Engineer: The target is a GIY-YIG nuclease family protein from Ramlibacter sp. WS9: MASVTPYWLYLLECEGGVYYAGIALDVEQRFFQHVFGLGAKFTRSRPPLRVLAAREYLSKGDALRAELRLKALPRSSKLGFFEVEAKTRLA

The starting binder is a nanobody, numbered sequentially along its chain: QVQLQESGGGLVQAGGSLRLSCAVSGIDFGKNNMYWYRQAPGKQRELVAIITVTGIMGYADSAKGRFTISRDNTKNTVYLQMDNLKPEDTAVYYCNATESPDRYWGQGTQVTVSS

Here is the predicted structure of the unmutated complex.
Amino acid sequence: MASVTPYWLYLLECEGGVYYAGIALDVEQRFFQHVFGLGAKFTRSRPPLRVLAAREYLSKGDALRAELRLKALPRSSKLGFFEVEAKTRLA
Amino acid sequence: QVQLQESGGGLVQAGGSLRLSCAVSGIDFGKNNMYWYRQAPGKQRELVAIITVTGIMGYADSAKGRFTISRDNTKNTVYLQMDNLKPEDTAVYYCNATESPDRYWGQGTQVTVSS
Repeated sequence: MASVTPYWLYLLECEGGVYYAGIALDVEQRFFQHVFGLGAKFTRSRPPLRVLAAREYLSKGDALRAELRLKALPRSSKLGFFEVEAKTRLA
Repeated sequence: QVQLQESGGGLVQAGGSLRLSCAVSGIDFGKNNMYWYRQAPGKQRELVAIITVTGIMGYADSAKGRFTISRDNTKNTVYLQMDNLKPEDTAVYYCNATESPDRYWGQGTQVTVSS
């Protein structure tokens, strides 16, 4: 079973109401890295407040492609990108 | 109206313990991550601990193994148990909650650890 490792696309809310998007193997672990200043330059200057959404992808490549689509969306549409995934997983 | 009220600070000798409490009102406590920060004189405020809505806990390196964050959703209260206290833990401790897009802070409680 070579290299089938699910990756997650995630969206953080940061101070000032700004969003940060990334991919990770473990969203909670990555969120804690950001919260404690070990994540990214952006989130060190704008600490994250919470994880707004996350969606699992079958591969890193799929997650990266989804990240590109998410980053191209206006802020008002970014949560909607995830809502289909959230409803699919409510059971 | 969001309110956060810290208590439980005080003067303690090195090696001692304190338990901080923070009572929260005006937000949906069970749906928000909760944080403890501290600010020592002349230093920037720093994150000490977080507990998520699902109960997962994270700690600053300076707190690992000595501090324990917990929450009681029935009392809308977050706690910080601080053991084996050191003089460098002397600071004002603040609890913090978020309700998008805002952060809310308590007034703080002073912890002073004498050598």

How does it sit on the target?

Analyst: It has no reliably predicted position. All structures and outcomes here come from computation, not from experiment. Each mutant is compared with the parent, the best design so far, and replaces it only by doing better.

Engineer: What do N33K in CDR1 and T98I in CDR3 do?

Analyst: Neither original residue has contacts we can trust. Computed binding goes down. The mutant is just as unsettled, so there is no interface to explain why.

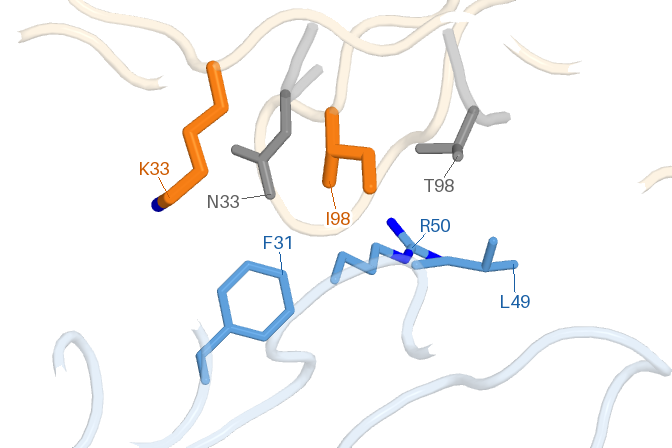
N33K and T98I near target F31, L49 and R50, with old side chains gray, new ones orange and target residues blue. Here and below, any dashes link polar atoms that lie close in one sampled model; some don't hold up in repeat predictions, and the text doesn't count them.

Engineer: And I56R in CDR2, with S100G in CDR3?

Analyst: Again there are no dependable contacts beforehand. The modelled interaction gets stronger, making this the parent. A defined pose appears, with R56 lying against target E28 and F32 and forming a salt bridge to E28, while G100 grazes target L49. The charge pair may anchor CDR2 to the target's helix, though glycine could also contribute.

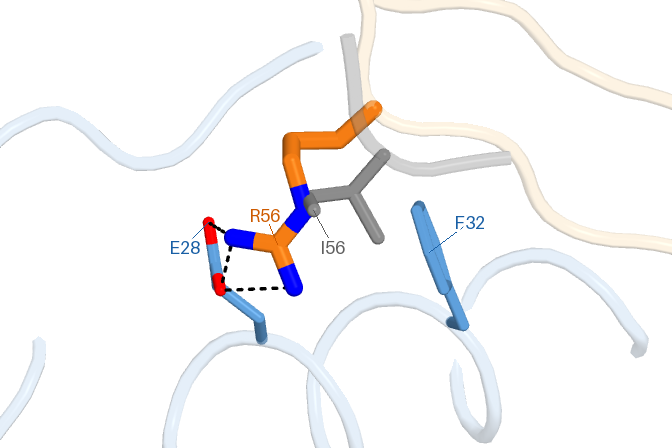
I56R beside target E28 and F32.

Engineer: How about I50R and Y59G, both in CDR2?

Analyst: I50 nestles against target F31, F32, V35 and F36, and Y59 only brushes F36. The pair is predicted to weaken binding, and the pose becomes uncertain. Burying a charge against that hydrophobic patch is probably costly, but removing the tyrosine may matter too.

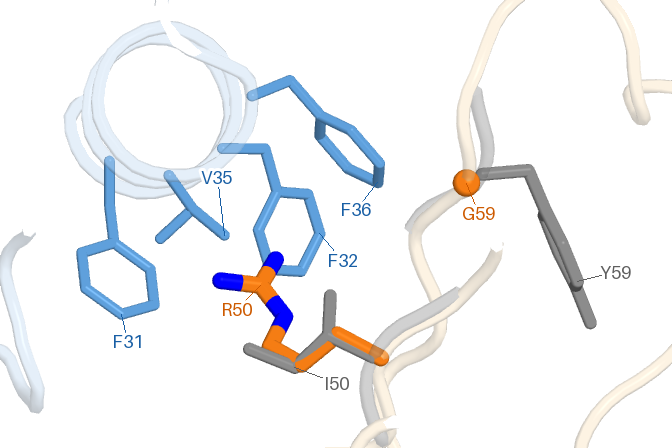
I50R and Y59G laid onto the parent's pose, by target F31, F32, V35 and F36.

Engineer: R56 bridges to target E28 and leans on F32, while Y59 skims F36. What of R56K with Y59I?

Analyst: Computed binding is essentially unchanged, so the parent stays. K56 keeps the salt bridge and packing with E28 but leaves F32, and I59 skims F36 as before. This suggests that the positive charge matters more than arginine's particular shape.

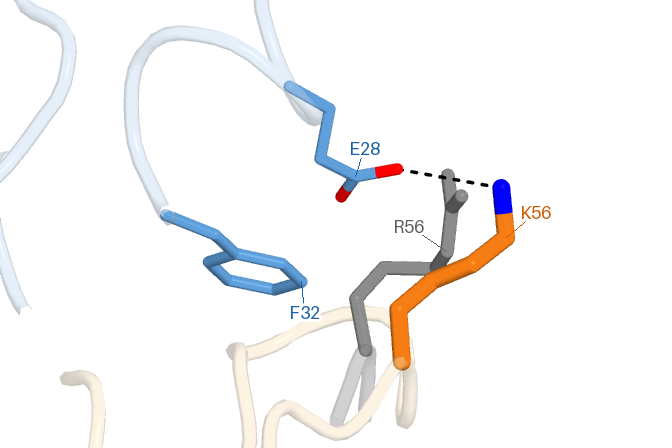
R56K beside target E28 and F32.

Engineer: Suppose we take I50L with G58D?

Analyst: I50 sits on the hydrophobic patch, and G58 lightly touches target F32 and F36. The modelled interaction gets much weaker, with no trustworthy pose left. Leucine branches differently and may fit poorly, or aspartate may put an unpaired charge beside the aromatic rings.

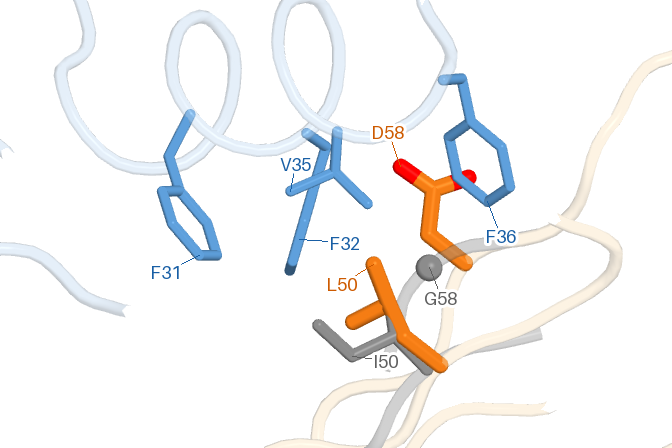
I50L and G58D by target F31, F32, V35 and F36.

Engineer: M57 only grazes target F32, and E99 has no lasting contact. What follows from M57T and E99D?

Analyst: Predicted binding holds about level, and neither is kept. T57 still grazes F32 and D99 finds no partner, as one might expect at the margins of an interface.

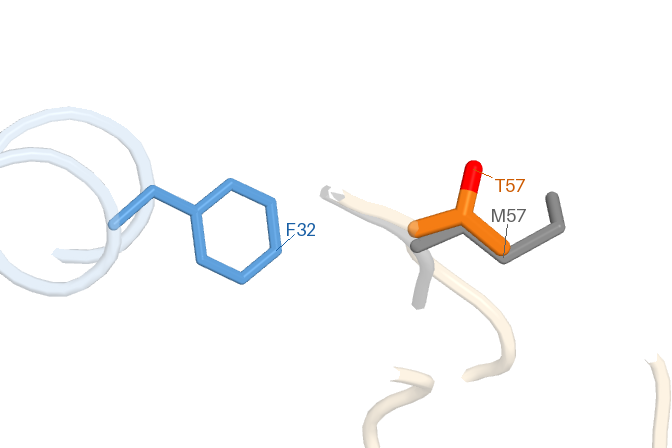
M57T near target F32.

Engineer: What about T52L and G58S in CDR2?

Analyst: T52 rests on target F32, and G58 is just within reach of F32 and F36. Together these are predicted to strengthen binding, and both carry forward. L52 spreads across target E28, F31 and F32, and S58 settles against F32. Binder T54 also meets E28, while binder A60 leaves F36. Fuller coverage of the phenylalanines is the likely benefit, though the credit can't be divided.

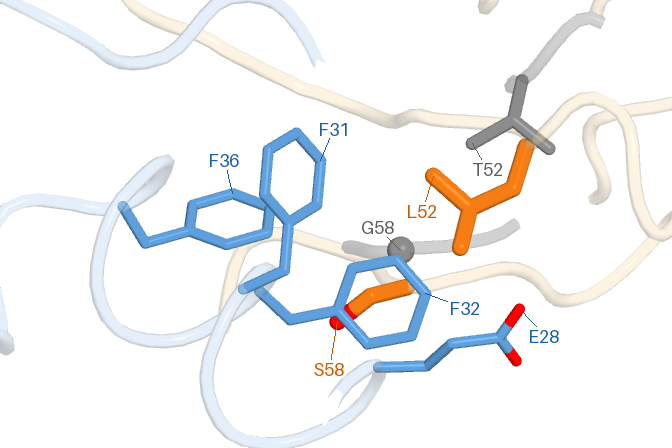
T52L and G58S among target E28, F31, F32 and F36.

Engineer: N33 hydrogen-bonds to the backbone of target L49, and M57 brushes F32. How do N33Y and M57S fare?

Analyst: Computed binding goes up, giving a new parent. Y33 lies against target F31 and R50 and hydrogen-bonds to the backbone of V51, while S57 remains peripheral. Binder T98 and the G100 backbone gain hydrogen bonds to R50, although binder T54 stops packing on E28. Tyrosine plausibly helps by spanning the helix and the neighbouring strand, its ring supplying nonpolar surface and its hydroxyl a polar link.

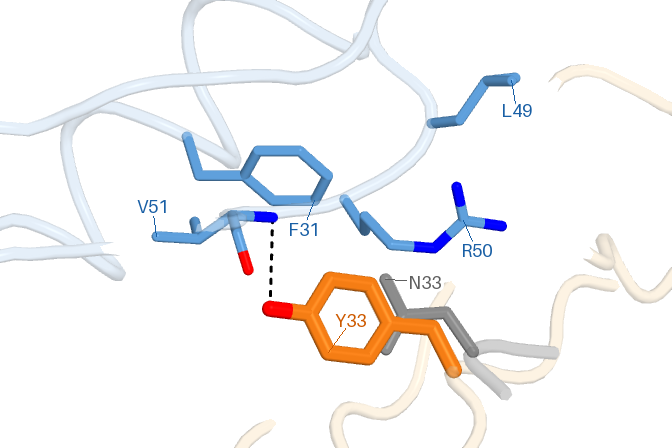
N33Y with target F31, L49, R50 and V51.

Engineer: What if those positions change again, to Y33W and S57K?

Analyst: Y33 links target F31, R50 and V51, whereas S57 hardly meets F32. Predicted binding falls sharply, and the binder no longer has a clear placement. Tryptophan is bulkier and lacks the hydroxyl, which could spoil the fit, but the lysine can't be ruled out.

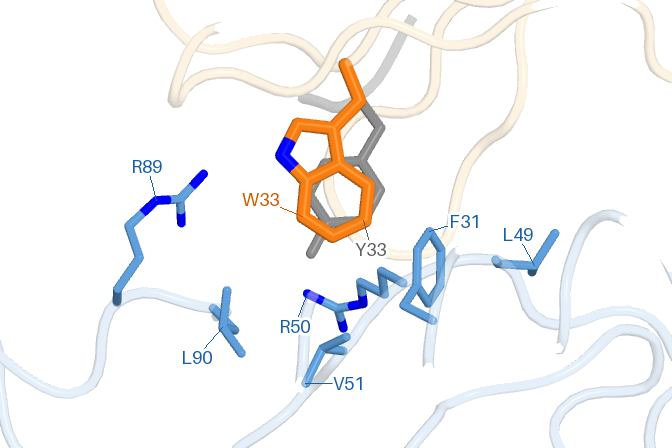
Y33W with target F31, L49, R50, V51, R89 and L90.

Engineer: And G30S and Y35F in CDR1, plus T54S in CDR2?

Analyst: G30 has no stable contact, Y35 hydrogen-bonds to the backbone of target L49, and T54 hydrogen-bonds to target E28. The modelled interaction gets stronger, so all three enter the parent. S30 remains free, S54 keeps the bond to E28, and F35 only brushes target V35 and L49. A hydrogen bond has gone, so the contacts don't explain the gain.

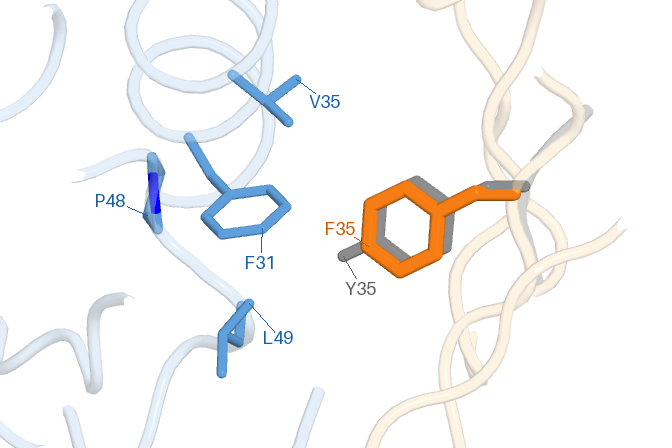
Y35F near target F31, V35, P48 and L49.

Engineer: What happens when Y33W comes with E99Y?

Analyst: Y33 has its packing and its bond to the target V51 backbone, and E99 by now grazes target R50. Computed binding goes down steeply. W33 lies against F31, R50 and V51 without the hydrogen bond, and Y99 has no steady partner. Losing that bond is a plausible cause, as is removing a negative charge near R50.

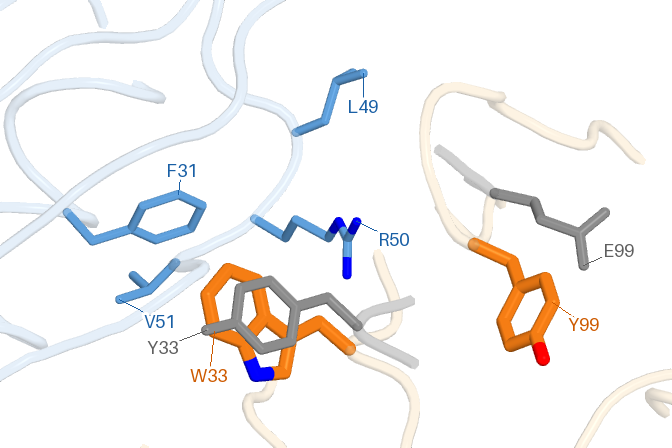
Y33W and E99Y by target F31, L49, R50 and V51.

Engineer: Y33 bonds to target V51, and the G100 backbone bonds to target R50. What do Y33F and G100P do?

Analyst: They are predicted to weaken binding greatly. F33 touches F31 and V51, P100 presses on target E13, L49 and R50, and binder T98 gains a bond to the L49 backbone. Yet both original hydrogen bonds vanish. Phenylalanine has no hydroxyl and proline restricts the backbone, and the new contacts apparently can't compensate.

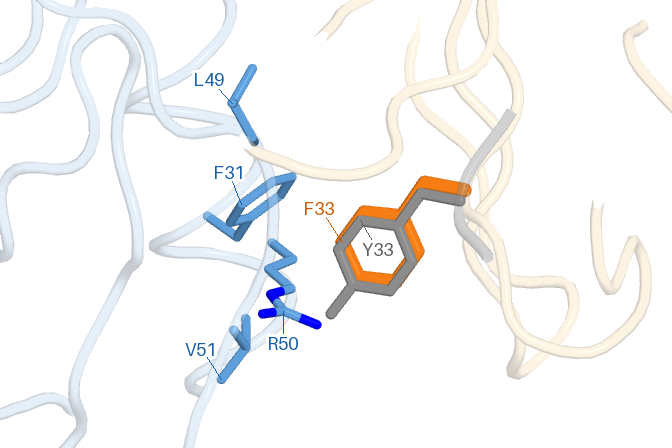
Y33F with target F31, L49, R50 and V51.

Engineer: How about N32D in CDR1 with G100M?

Analyst: N32 skims target R50, which G100 binds through its backbone. The modelled interaction weakens. Neither D32 nor M100 holds a contact. Binder T98 packs against R50 and bonds to the target L49 backbone, and binder E99 forms a salt bridge to R50, but binder R103 leaves L49. CDR3 seems to rearrange into a less favorable fit, perhaps because glycine suits this loop better.

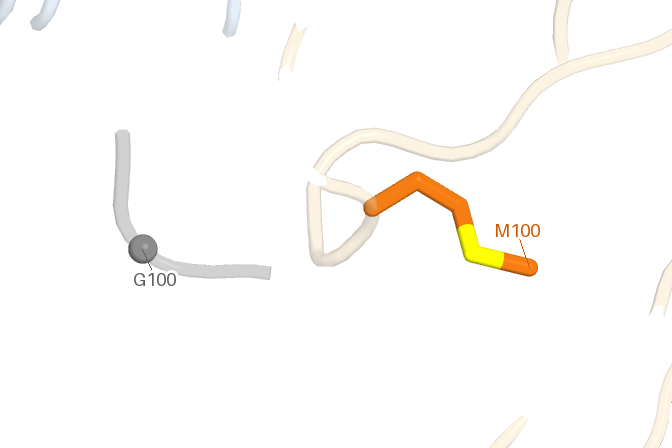
G100M, with the parent laid onto the new pose and no target residue close enough to draw.

Engineer: What of R56Y, S58W and T98Q together?

Analyst: In the parent, R56 forms salt bridges with target D26 and E28 and rests on E28 and F32. S58 also meets F32, while T98 packs against target L49 and bonds to R50. Computed binding drops a long way, and the pose is lost. Tyrosine can't replace the charge pairing, and tryptophan may crowd F32, but no single cause is isolated.

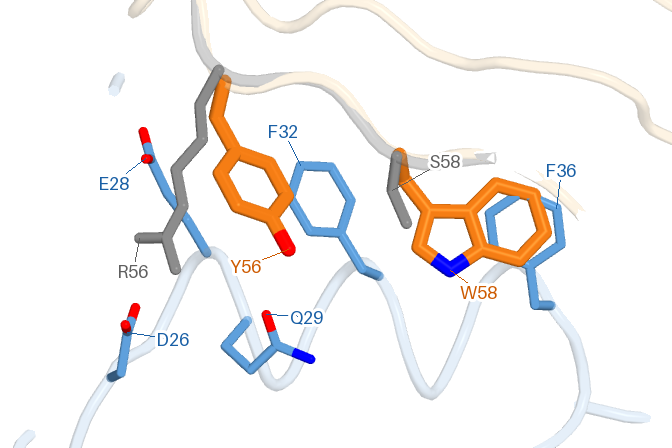
R56Y and S58W laid onto the parent's pose, by target D26, E28, Q29, F32 and F36.

Engineer: Y33 and I50 both contact target F31, and I50 meets F32, which S57 grazes. What about Y33K, I50V and S57E?

Analyst: A large loss of binding is predicted, with no dependable pose. Lysine would replace the ring with a positive charge near target R50, and valine would cover less of the phenylalanines. Either could hurt, and the glutamate's role is unknown.

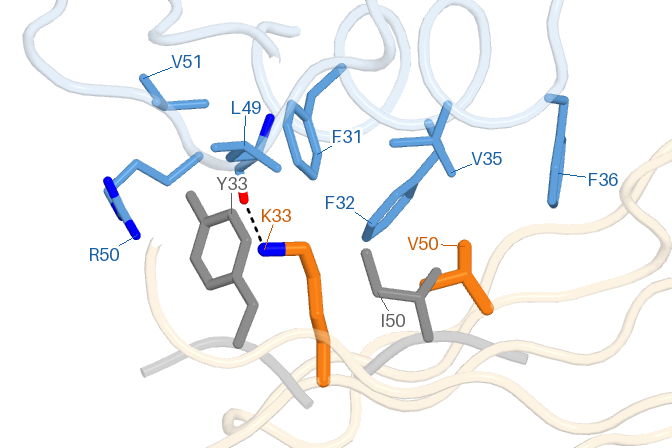
Y33K and I50V by target F31, F32, V35, F36, L49, R50 and V51.

Engineer: And S54R with R103D in CDR3?

Analyst: S54 hydrogen-bonds to target E28, while R103 forms a salt bridge with target E15 and lies against L49. The modelled interaction becomes far weaker. Neither new residue holds a contact, though binder A60 regains target F36. Aspartate probably repels E15, and R54 shows that an arginine near an acid doesn't guarantee a salt bridge.

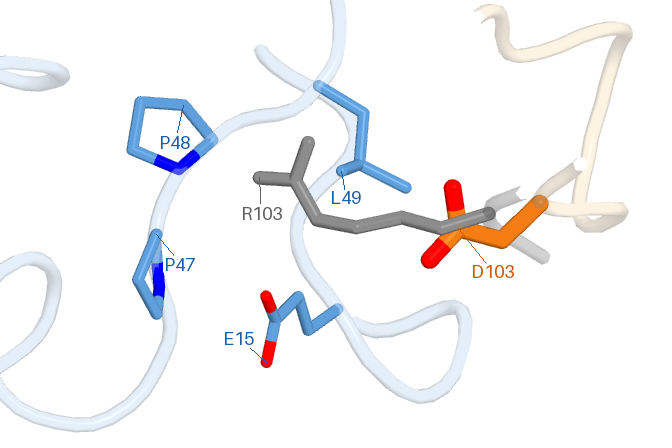
R103D near target E15, P47, P48 and L49.

Engineer: I50 rests on target F31 and F32, and R103 on E15 and L49. What comes of I50F with R103S?

Analyst: Computed binding goes down heavily, and the placement turns uncertain. Phenylalanine may be too large for the space isoleucine fills, and serine can neither pair with E15's charge nor reach as far.

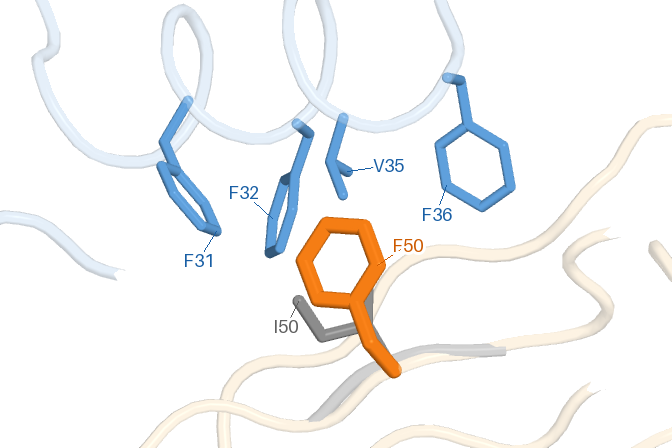
I50F laid onto the parent's pose, by target F31, F32, V35 and F36.

Engineer: What does L52E do alongside S58W?

Analyst: L52 covers target E28, F31 and F32, and S58 adjoins F32. The combination is predicted to weaken binding severely, leaving no reliable pose. Glutamate would put a charge against aromatic rings and next to another acid. Both mutants containing W58 lose their pose, so crowding is also a suspect.

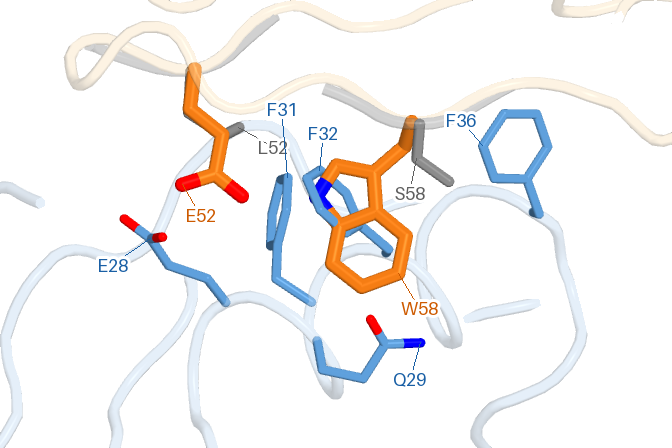
L52E and S58W laid onto the parent's pose, by target E28, Q29, F31, F32 and F36.

Engineer: How do F35R and P101S in CDR3 fare?

Analyst: F35 lightly touches target V35 and L49, and P101 skims target E13, E15, G16, G17 and L49. The modelled interaction gets weaker. R35 hydrogen-bonds to the backbone of target P48 and L49, but S101 only grazes E13, and framework L47 loses target V35. The new bonds may not repay burying a charge, or CDR3 may miss proline's rigidity.

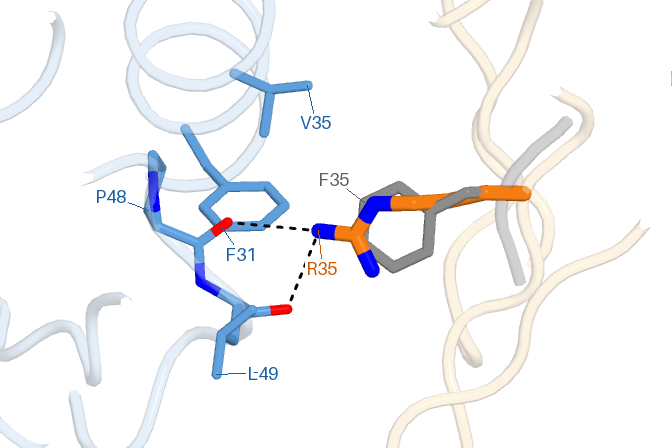
F35R with target F31, V35, P48 and L49.

Engineer: Which design comes out best overall?

Analyst: The parent completed by G30S, Y35F and T54S, which also carries N33Y, T52L, I56R, M57S, G58S and S100G. Its interface is confidently modelled, and its predicted binding is far stronger than the start's. Its sequence is: QVQLQESGGGLVQAGGSLRLSCAVSGIDFSKNYMFWYRQAPGKQRELVAIILVSGRSSYADSAKGRFTISRDNTKNTVYLQMDNLKPEDTAVYYCNATEGPDRYWGQGTQVTVSS

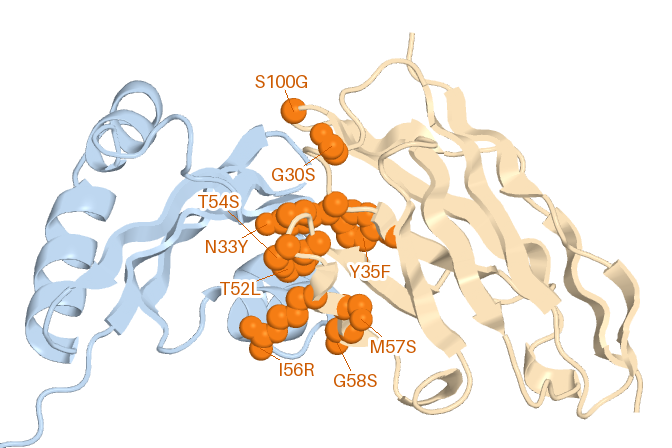
The final complex, with the target pale blue, the binder pale orange and side chains that differ from the start as orange spheres.

Engineer: So what does this target want from a binder?

Analyst: The predictions favor well-fitted hydrophobic side chains over the target's helical patch of F31, F32, V35 and F36, supplied by binder L47, I50 and L52, with a small S58 alongside. They favor tyrosine at 33, whose ring meets target F31 and R50 and whose hydroxyl can reach the V51 backbone.

Around that core, they favor positive charge at binder 56, facing target D26 and E28, and at 103, facing E15. A small hydroxyl-bearing residue at 54 bonds to E28, while T98 and the backbone of G100 hold target R50.

They disfavor new charges against the hydrophobic patch, bulk at 58 or 100, replacing I50 or Y33, and losing either salt-bridging charge. Since the mutations always come in groups, these preferences are inferences about each position's share in the outcome.